Biochemist: The target is a DUF6036 domain-containing protein from Thermoleophilia: MTPQAEDPDARRPPDVERIFATLAAHDVDYVVVGGLAVQTHGHMRTTFDIDIYPRPTPDNLGRLADALRALEARALNPGSEEIDISAAMLPRATLWQFDSRDGAIDVLHDAPGAPPYEELRAGALVIQLGGLEIAIAGRDDLISMKRAGARPVDLDDLAVLTEPPPPDN

The starting design is a 64-residue minibinder: MKFTEEDVEELIEILKDFVEHPDKYTSEEDIEYIQHALKYLARRNPNLAFKFILKYNEIMYERR

The two are predicted to dock like this:
Amino acid sequence: MTPQAEDPDARRPPDVERIFATLAAHDVDYVVVGGLAVQTHGHMRTTFDIDIYPRPTPDNLGRLADALRALEARALNPGSEEIDISAAMLPRATLWQFDSRDGAIDVLHDAPGAPPYEELRAGALVIQLGGLEIAIAGRDDLISMKRAGARPVDLDDLAVLTEPPPPDN
Amino acid sequence: MKFTEEDVEELIEILKDFVEHPDKYTSEEDIEYIQHALKYLARRNPNLAFKFILKYNEIMYERR
């Protein structure tokens, strides 16, 4: 076992609940996608980051940028080290990968297979977490996004999300 | 088959014990059991399952 506590501020374990609390404190509109959403639909695949799909309006992306700065987030995308996070920056990639004081956060924009945000949000499963409401992408939208992605990990998720119907016996 | 309220309560108690005492659940068989409990709970009551899913991921992160 390699001790990872040598840098306690930079290497603490993920705290996804604090990420959700920070997003809520900044009034960010988003839907959770990816591995955590797959888990919430009953498919246990361990995941260590949170994938979010924010409403892509400039005002909301500005609030998200503020929340990411409060989380001390840093983009991991190549060539983006120490970039200032802003509403204008976020739409420039379909995927921003951030490391933050409370864990890894992936932010999607205009991702293949995703419906327009308002449809994604309308189809979401709403979860209560303490005093927070968390929108989790619906099963059909997750399937659509995974099909469009077609990576090996997406094919595994598709197999589980599209389980055959129960037997009629 | 219809699950009773007692089945859900037993799953919840197991998941609470896992979160509070993760060192008791270390074997591959233990983790598979926790995963099955999470899967079952998420399919029936995702609101209740969600916090356990978050804690499960956190615990598994610390073990990697």

Where do they meet?

Structural biologist: The binder's third helix, helped by its second, lies across a target surface that includes helical residues F20, L36, Q39 and T40, strand residues L125 to L129, and loops around P13 and from M44 to F48. The structures and the effects of the binder's mutations are all computed, with nothing measured.

Biochemist: Take E10→A with Y61→F. What do those residues touch?

Structural biologist: E10, in the first helix, has no stable target contact, while Y61, in the third, rests on the target's P13, P14 and F48. Predicted binding is reduced. F61 keeps the same partners and A10 gains none, so the contacts don't explain the loss.

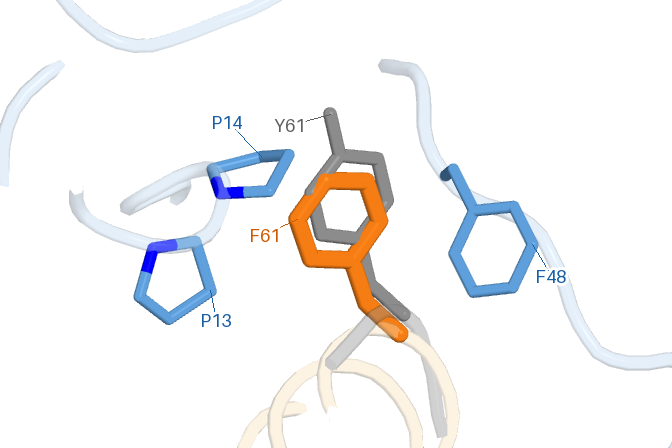
Y61→F beside target P13, P14 and F48, with the old side chain gray, the new one orange and target residues blue. These views use one predicted model apiece and draw its polar contacts as dashes; the text counts only contacts that most of the models share.

Biochemist: And N57→F with M60→V, both in the third helix?

Structural biologist: N57 hydrogen-bonds to the target's Q39 and the backbone of T47, and M60 lies against target T46. Here predicted binding is sharply reduced. F57 meets Q39 and F48 but cannot make those bonds, V60 loses touch with the target, and the binder's Y56 loses its bond to T46. Either mutation could be responsible.

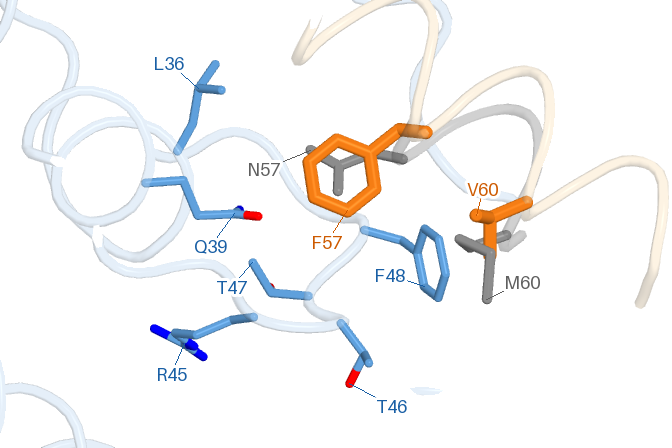
N57→F and M60→V near target Q39, T46, T47 and F48.

Biochemist: What about E62→L and R64→Q, at the C-terminal end?

Structural biologist: E62 only grazes the target's P13, and R64 leans on its F48. The pair improves predicted binding and becomes the running best. L62 settles against P13, Q64 stays on F48, and the binder's Y61 now also reaches target R12. Leucine plausibly suits a nonpolar proline ring better than glutamate does, though Q64 may contribute.

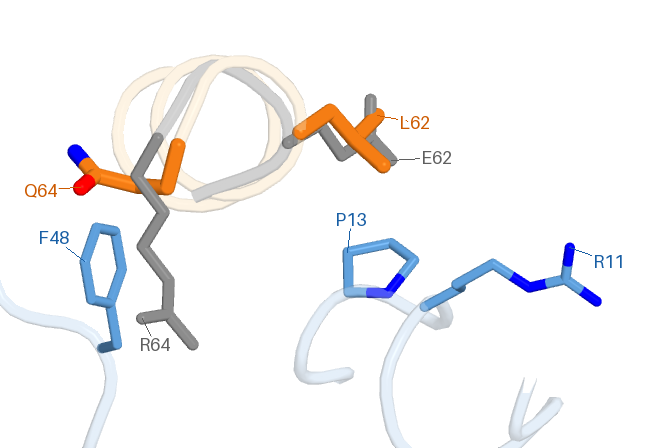
E62→L and R64→Q near target R11, P13 and F48.

Biochemist: Keeping both, what do P46→K and N47→D do?

Structural biologist: They sit at the start of the third helix, where P46 touches the target's L125, and N47 touches I127 and hydrogen-bonds to the backbone of Q128. Predicted binding is essentially unchanged, so neither is kept. K46 adds I127 and a bond to the target's T40 backbone, to no net benefit. D47 preserves the Q128 bond, which may be why it is tolerated.

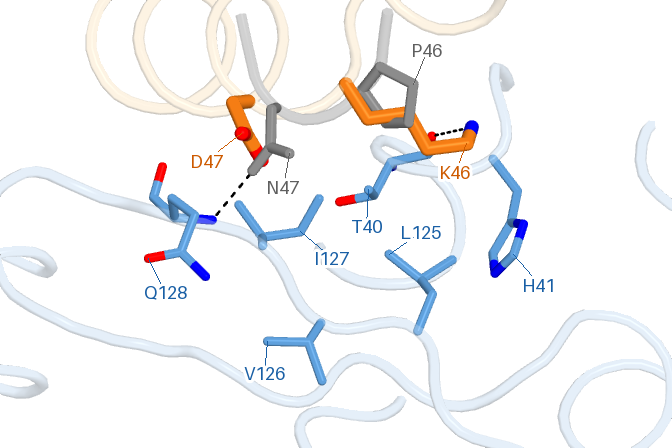
P46→K and N47→D near target T40, L125, I127 and Q128.

Biochemist: How about F3→R with F50→M?

Structural biologist: F3, near the binder's N-terminus, brushes the target's D168 and N169. F50, in the third helix, fills a pocket formed by target F20, L36, T40, I127, L129 and I136. Predicted binding stays about level. R3 finds no lasting partner, and M50 loses F20 and I136 but holds the rest. A flexible hydrophobic chain apparently serves here, without displacing the running best.

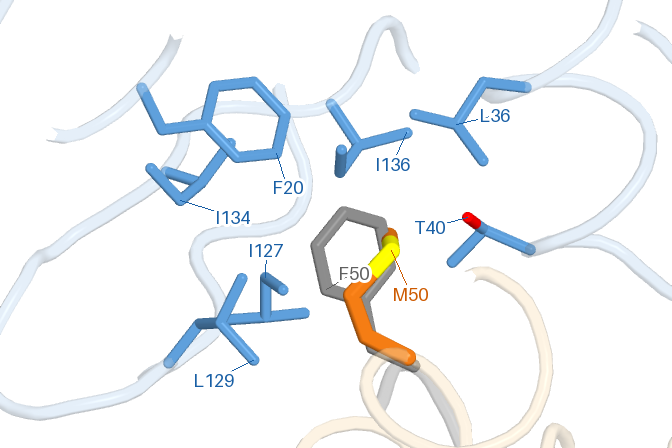
F50→M among target F20, L36, T40, I127, L129 and I136.

Biochemist: Suppose we take R43→K and Y56→F.

Structural biologist: R43, in the second helix, skims the target's H41, G42, V160, P165 and P166. Y56 lies against target T46 and hydrogen-bonds to it. There is no appreciable change in predicted binding. K43 just reaches P166, and F56, lacking the hydroxyl, loses the bond. The binder's Q35 gains one to the target's M44 backbone, which might compensate.

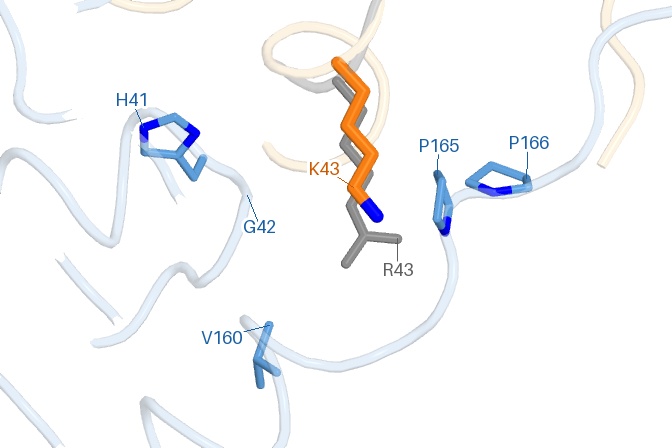
R43→K near target H41, G42, V160, P165 and P166.

Biochemist: And if Y56→F comes with Y61→W?

Structural biologist: In the running best, Y56 has its T46 bond and Y61 covers the target's R12, P13, P14 and F48. Predicted binding is again about the same. W61 keeps those partners and extends to R11, so this loop seems to have room for a larger ring. Q35 once more bonds to the target's M44 as the T46 bond goes.

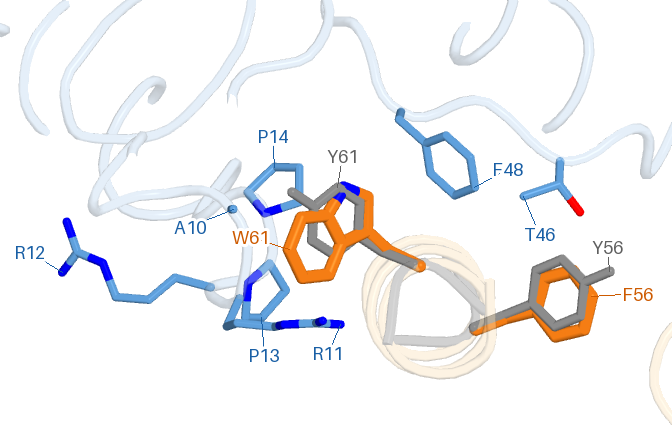
Y56→F and Y61→W near target R11 to P14, T46 and F48.

Biochemist: What happens with N47→V and Q64→M?

Structural biologist: N47 supplies the bond to the target's Q128 backbone, and Q64 rests on its F48. This variant shows greatly reduced predicted binding. M64 stays on F48 and V47 on I127, but the Q128 bond is gone, as is the contact between binder Q35 and target M44. I suspect the valine, whose side chain cannot hydrogen-bond as aspartate does, but it isn't tested alone.

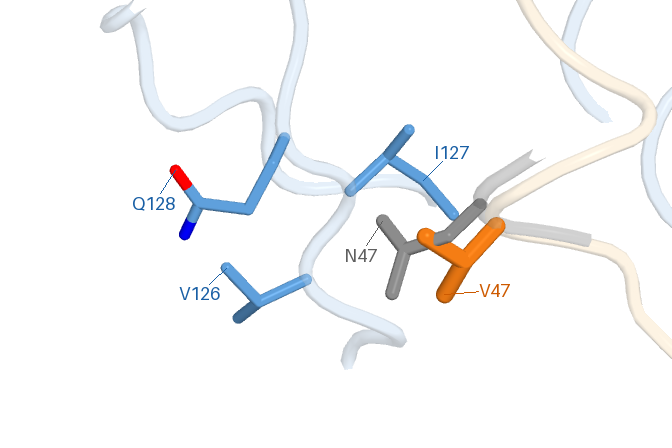
N47→V beside target V126, I127 and Q128.

Biochemist: Now R44→K with N57→H?

Structural biologist: The binder's R44, in the second helix, forms a salt bridge with target D168, and N57 links target Q39 and T47. Predicted binding is reduced by a wide margin. K44 hardly reaches D168. H57 still bonds to Q39 but trades the T47 backbone for that of R45, while the binder's Q35 and I53 come off target M44 and Y56 loses its bond. The bulkier ring may shift the fit along that loop.

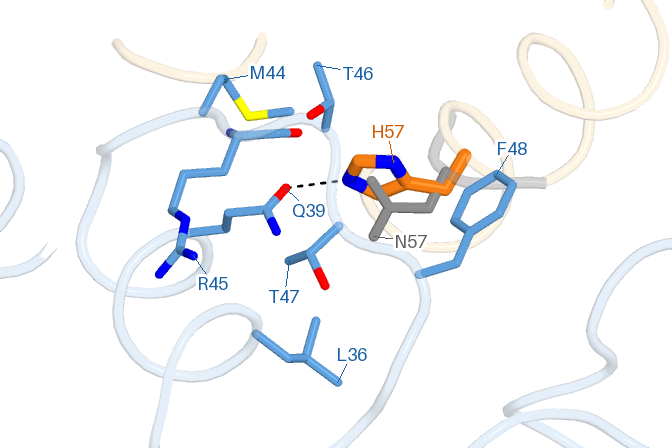
N57→H near target Q39 and M44 to F48.

Biochemist: Does N57→H behave differently alongside R43→V?

Structural biologist: This time its partner replaces an arginine with only glancing contacts. Predicted binding again falls steeply. V43 sits against target P166, and H57 keeps the Q39 bond but makes none to T47. The binder's Y56 loses its bond and Y61 leaves target F48. Since the R44 side chain is retained, suspicion moves to the histidine.

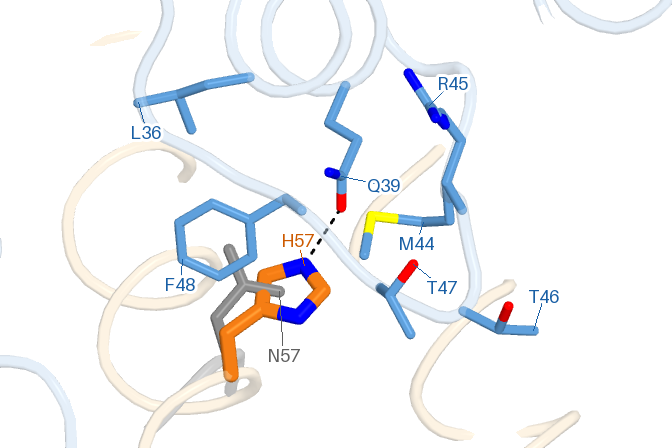
N57→H, from the variant with R43→V, near target Q39, T47 and F48.

Biochemist: And N57→H with N47→D?

Structural biologist: Both asparagines bond to target backbone, N47 at Q128 and N57 at T47. The result is another large reduction in predicted binding. D47 holds its bond, as in the earlier neutral variant, whereas H57 again misses T47. Every replacement at 57 loses that bond, which suggests that asparagine's compact amide is what fits between Q39 and the loop.

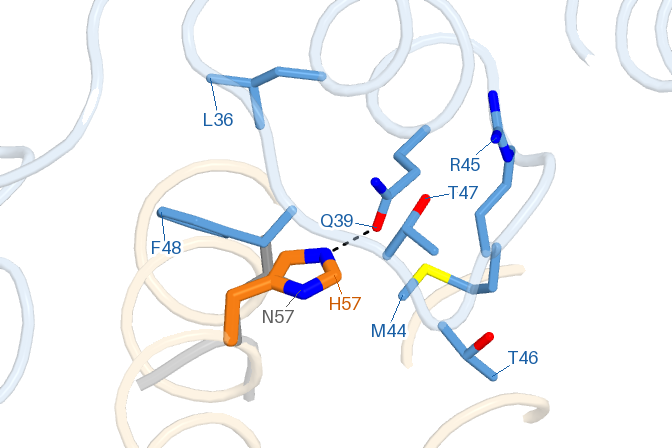
N57→H, from the variant with N47→D, near target Q39, T47 and F48.

Biochemist: What if P46→K is paired with Y61→W?

Structural biologist: They lie at opposite ends of the third helix, P46 on the target's L125 and Y61 on its R12 to P14 and F48. Predicted binding barely moves. K46 bonds to the target's T40 backbone and W61 reaches R11, as before. Extra contacts evidently need not mean a better prediction.

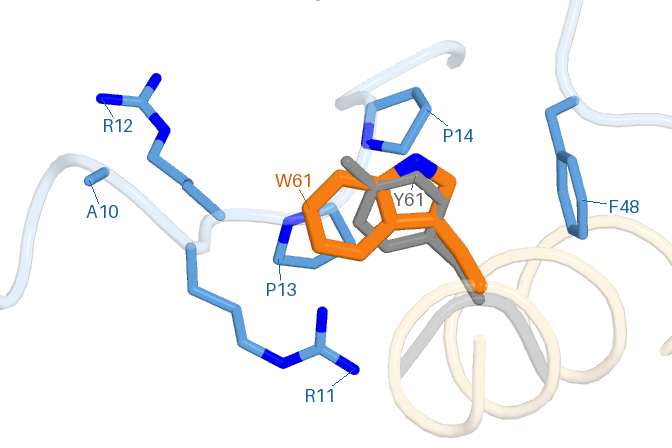
Y61→W near target R11, R12, P13, P14 and F48.

Biochemist: How do F50→H and E58→T fare?

Structural biologist: F50 occupies the hydrophobic pocket. E58, further along the helix, touches the target's P13 and sits near the like charge of D15. Predicted binding is heavily reduced. T58 keeps P13 and removes that charge, but H50, despite a bond to T40, loses F20, L129 and I136. Given that methionine is tolerated, a polar ring in this greasy pocket is the likelier cause.

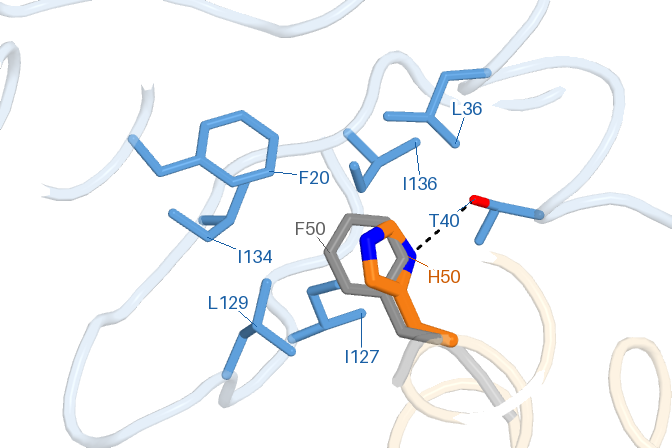
F50→H among target F20, L36, T40, I127, L129 and I136.

Biochemist: What about F3→N and Y61→I?

Structural biologist: F3 is marginal, at the target's C-terminal tail, while Y61 spans its R12 to P14 and F48. These mutations reduce predicted binding. N3 has no stable contact, and I61 keeps only P14 and F48. A short branched chain probably covers this loop less well than a broad ring, although the phenylalanine variant shows that a ring is no guarantee.

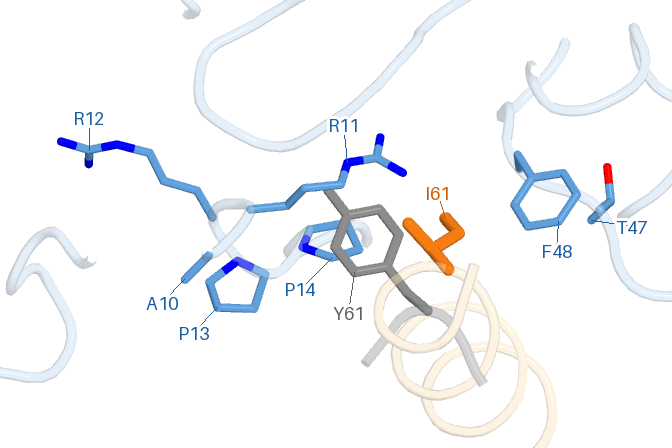
Y61→I near target R12, P13, P14 and F48.

Biochemist: And R43→S with Q64→H?

Structural biologist: R43 only skims the target, and Q64 lies on its F48. Predicted binding is much as before. S43 gives up its contacts and H64 stays on F48, so both positions seem to allow some variety.

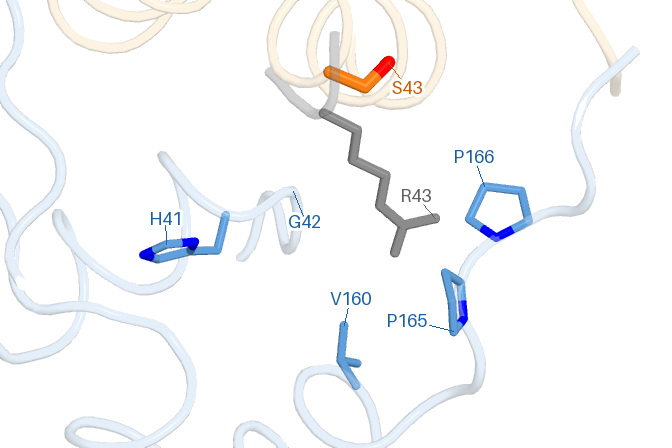
R43→S near target H41, G42, V160, P165 and P166.

Biochemist: Take R44→I with I53→A.

Structural biologist: The binder's R44 pairs with target D168, and I53, midway along the third helix, nestles against target Q39 and M44. Predicted binding comes out reduced. I44 loses the salt bridge, and A53 is too short to do more than graze Q39. Either loss could account for it.

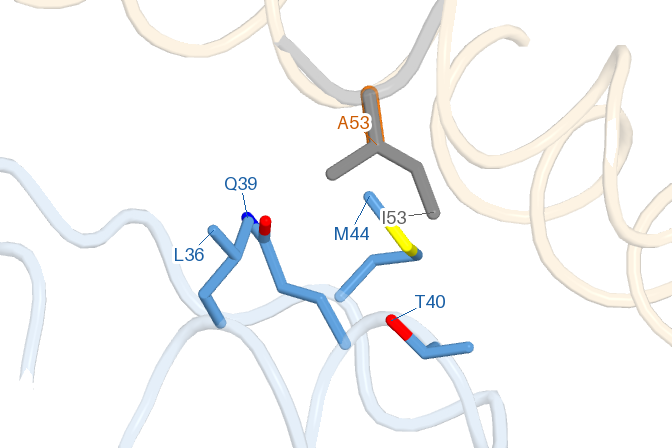
I53→A near target L36, Q39, T40 and M44.

Biochemist: What do L38→R and E58→I give?

Structural biologist: L38, in the second helix, rests on the target's M44, and E58 touches P13, close to D15. They give reduced predicted binding. I58 keeps P13, but R38 makes only light contacts, and the binder's I53 also comes off M44. Losing nonpolar cover over that methionine may outweigh both the relief near D15 and a new salt bridge from binder R43 to target D168.

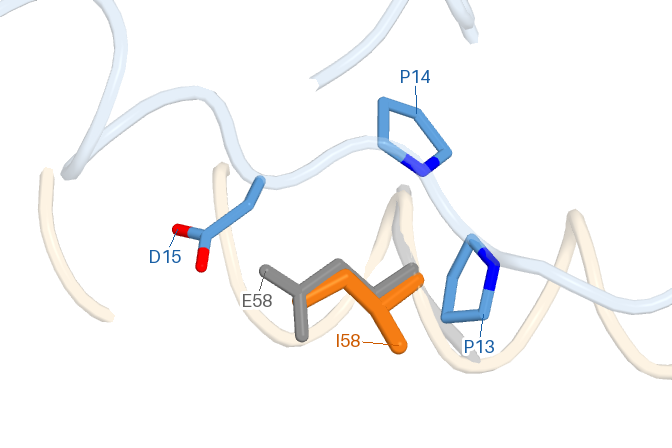
E58→I beside target P13, P14 and D15.

Biochemist: And A42→L with P46→I?

Structural biologist: A42, in the second helix, scarcely reaches the target's Q39, T40, G42 and M44, and P46 touches its L125. Predicted binding is improved, making this the running best. L42 presses against T40, and I46 covers both L125 and I127. Larger nonpolar side chains probably fill space beside the F50 pocket, though their contributions can't be separated.

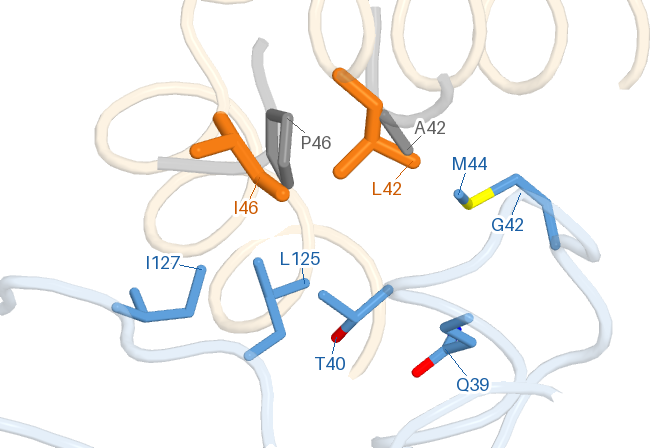
A42→L and P46→I near target T40, M44, L125 and I127.

Biochemist: Which design is best overall?

Structural biologist: That one, carrying A42→L, P46→I, E62→L and R64→Q. Its predicted binding is improved over the start, and its modelled interface is confident: MKFTEEDVEELIEILKDFVEHPDKYTSEEDIEYIQHALKYLLRRNINLAFKFILKYNEIMYLRQ

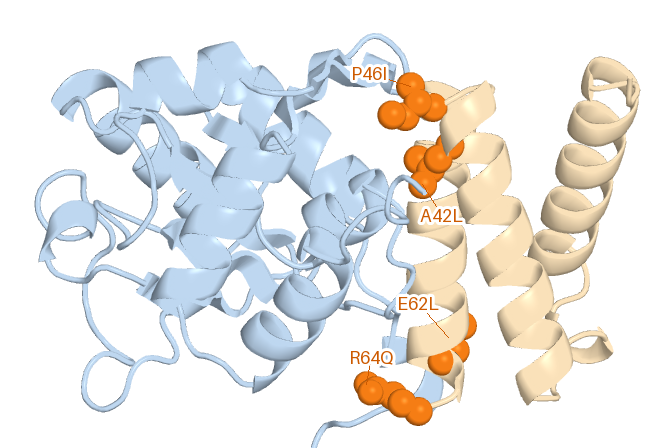
The final complex, with the target pale blue, the binder pale orange and side chains that differ from the start as orange spheres.

Biochemist: So what does this target want from a binder?

Structural biologist: The mutations come in pairs, so single assignments are inferences. The predictions favor a hydrophobic residue at binder position 50, phenylalanine or methionine, in the pocket by target L36, I127 and L129. They favor asparagine at 57, bonding to target Q39 and the T47 backbone, and asparagine or aspartate at 47 for the Q128 backbone. Tyrosine or tryptophan at 61 suits the target's proline-rich loop. Nonpolar side chains are favored at 38 and 53 over target M44, at 42 by T40, at 46 on L125 and I127, and at 62 on P13. Positions 43 and 56 allow some latitude. The predictions argue against a ring at 57, a polar residue at 50, valine at 47, arginine at 38, and shrinking 53 or 61.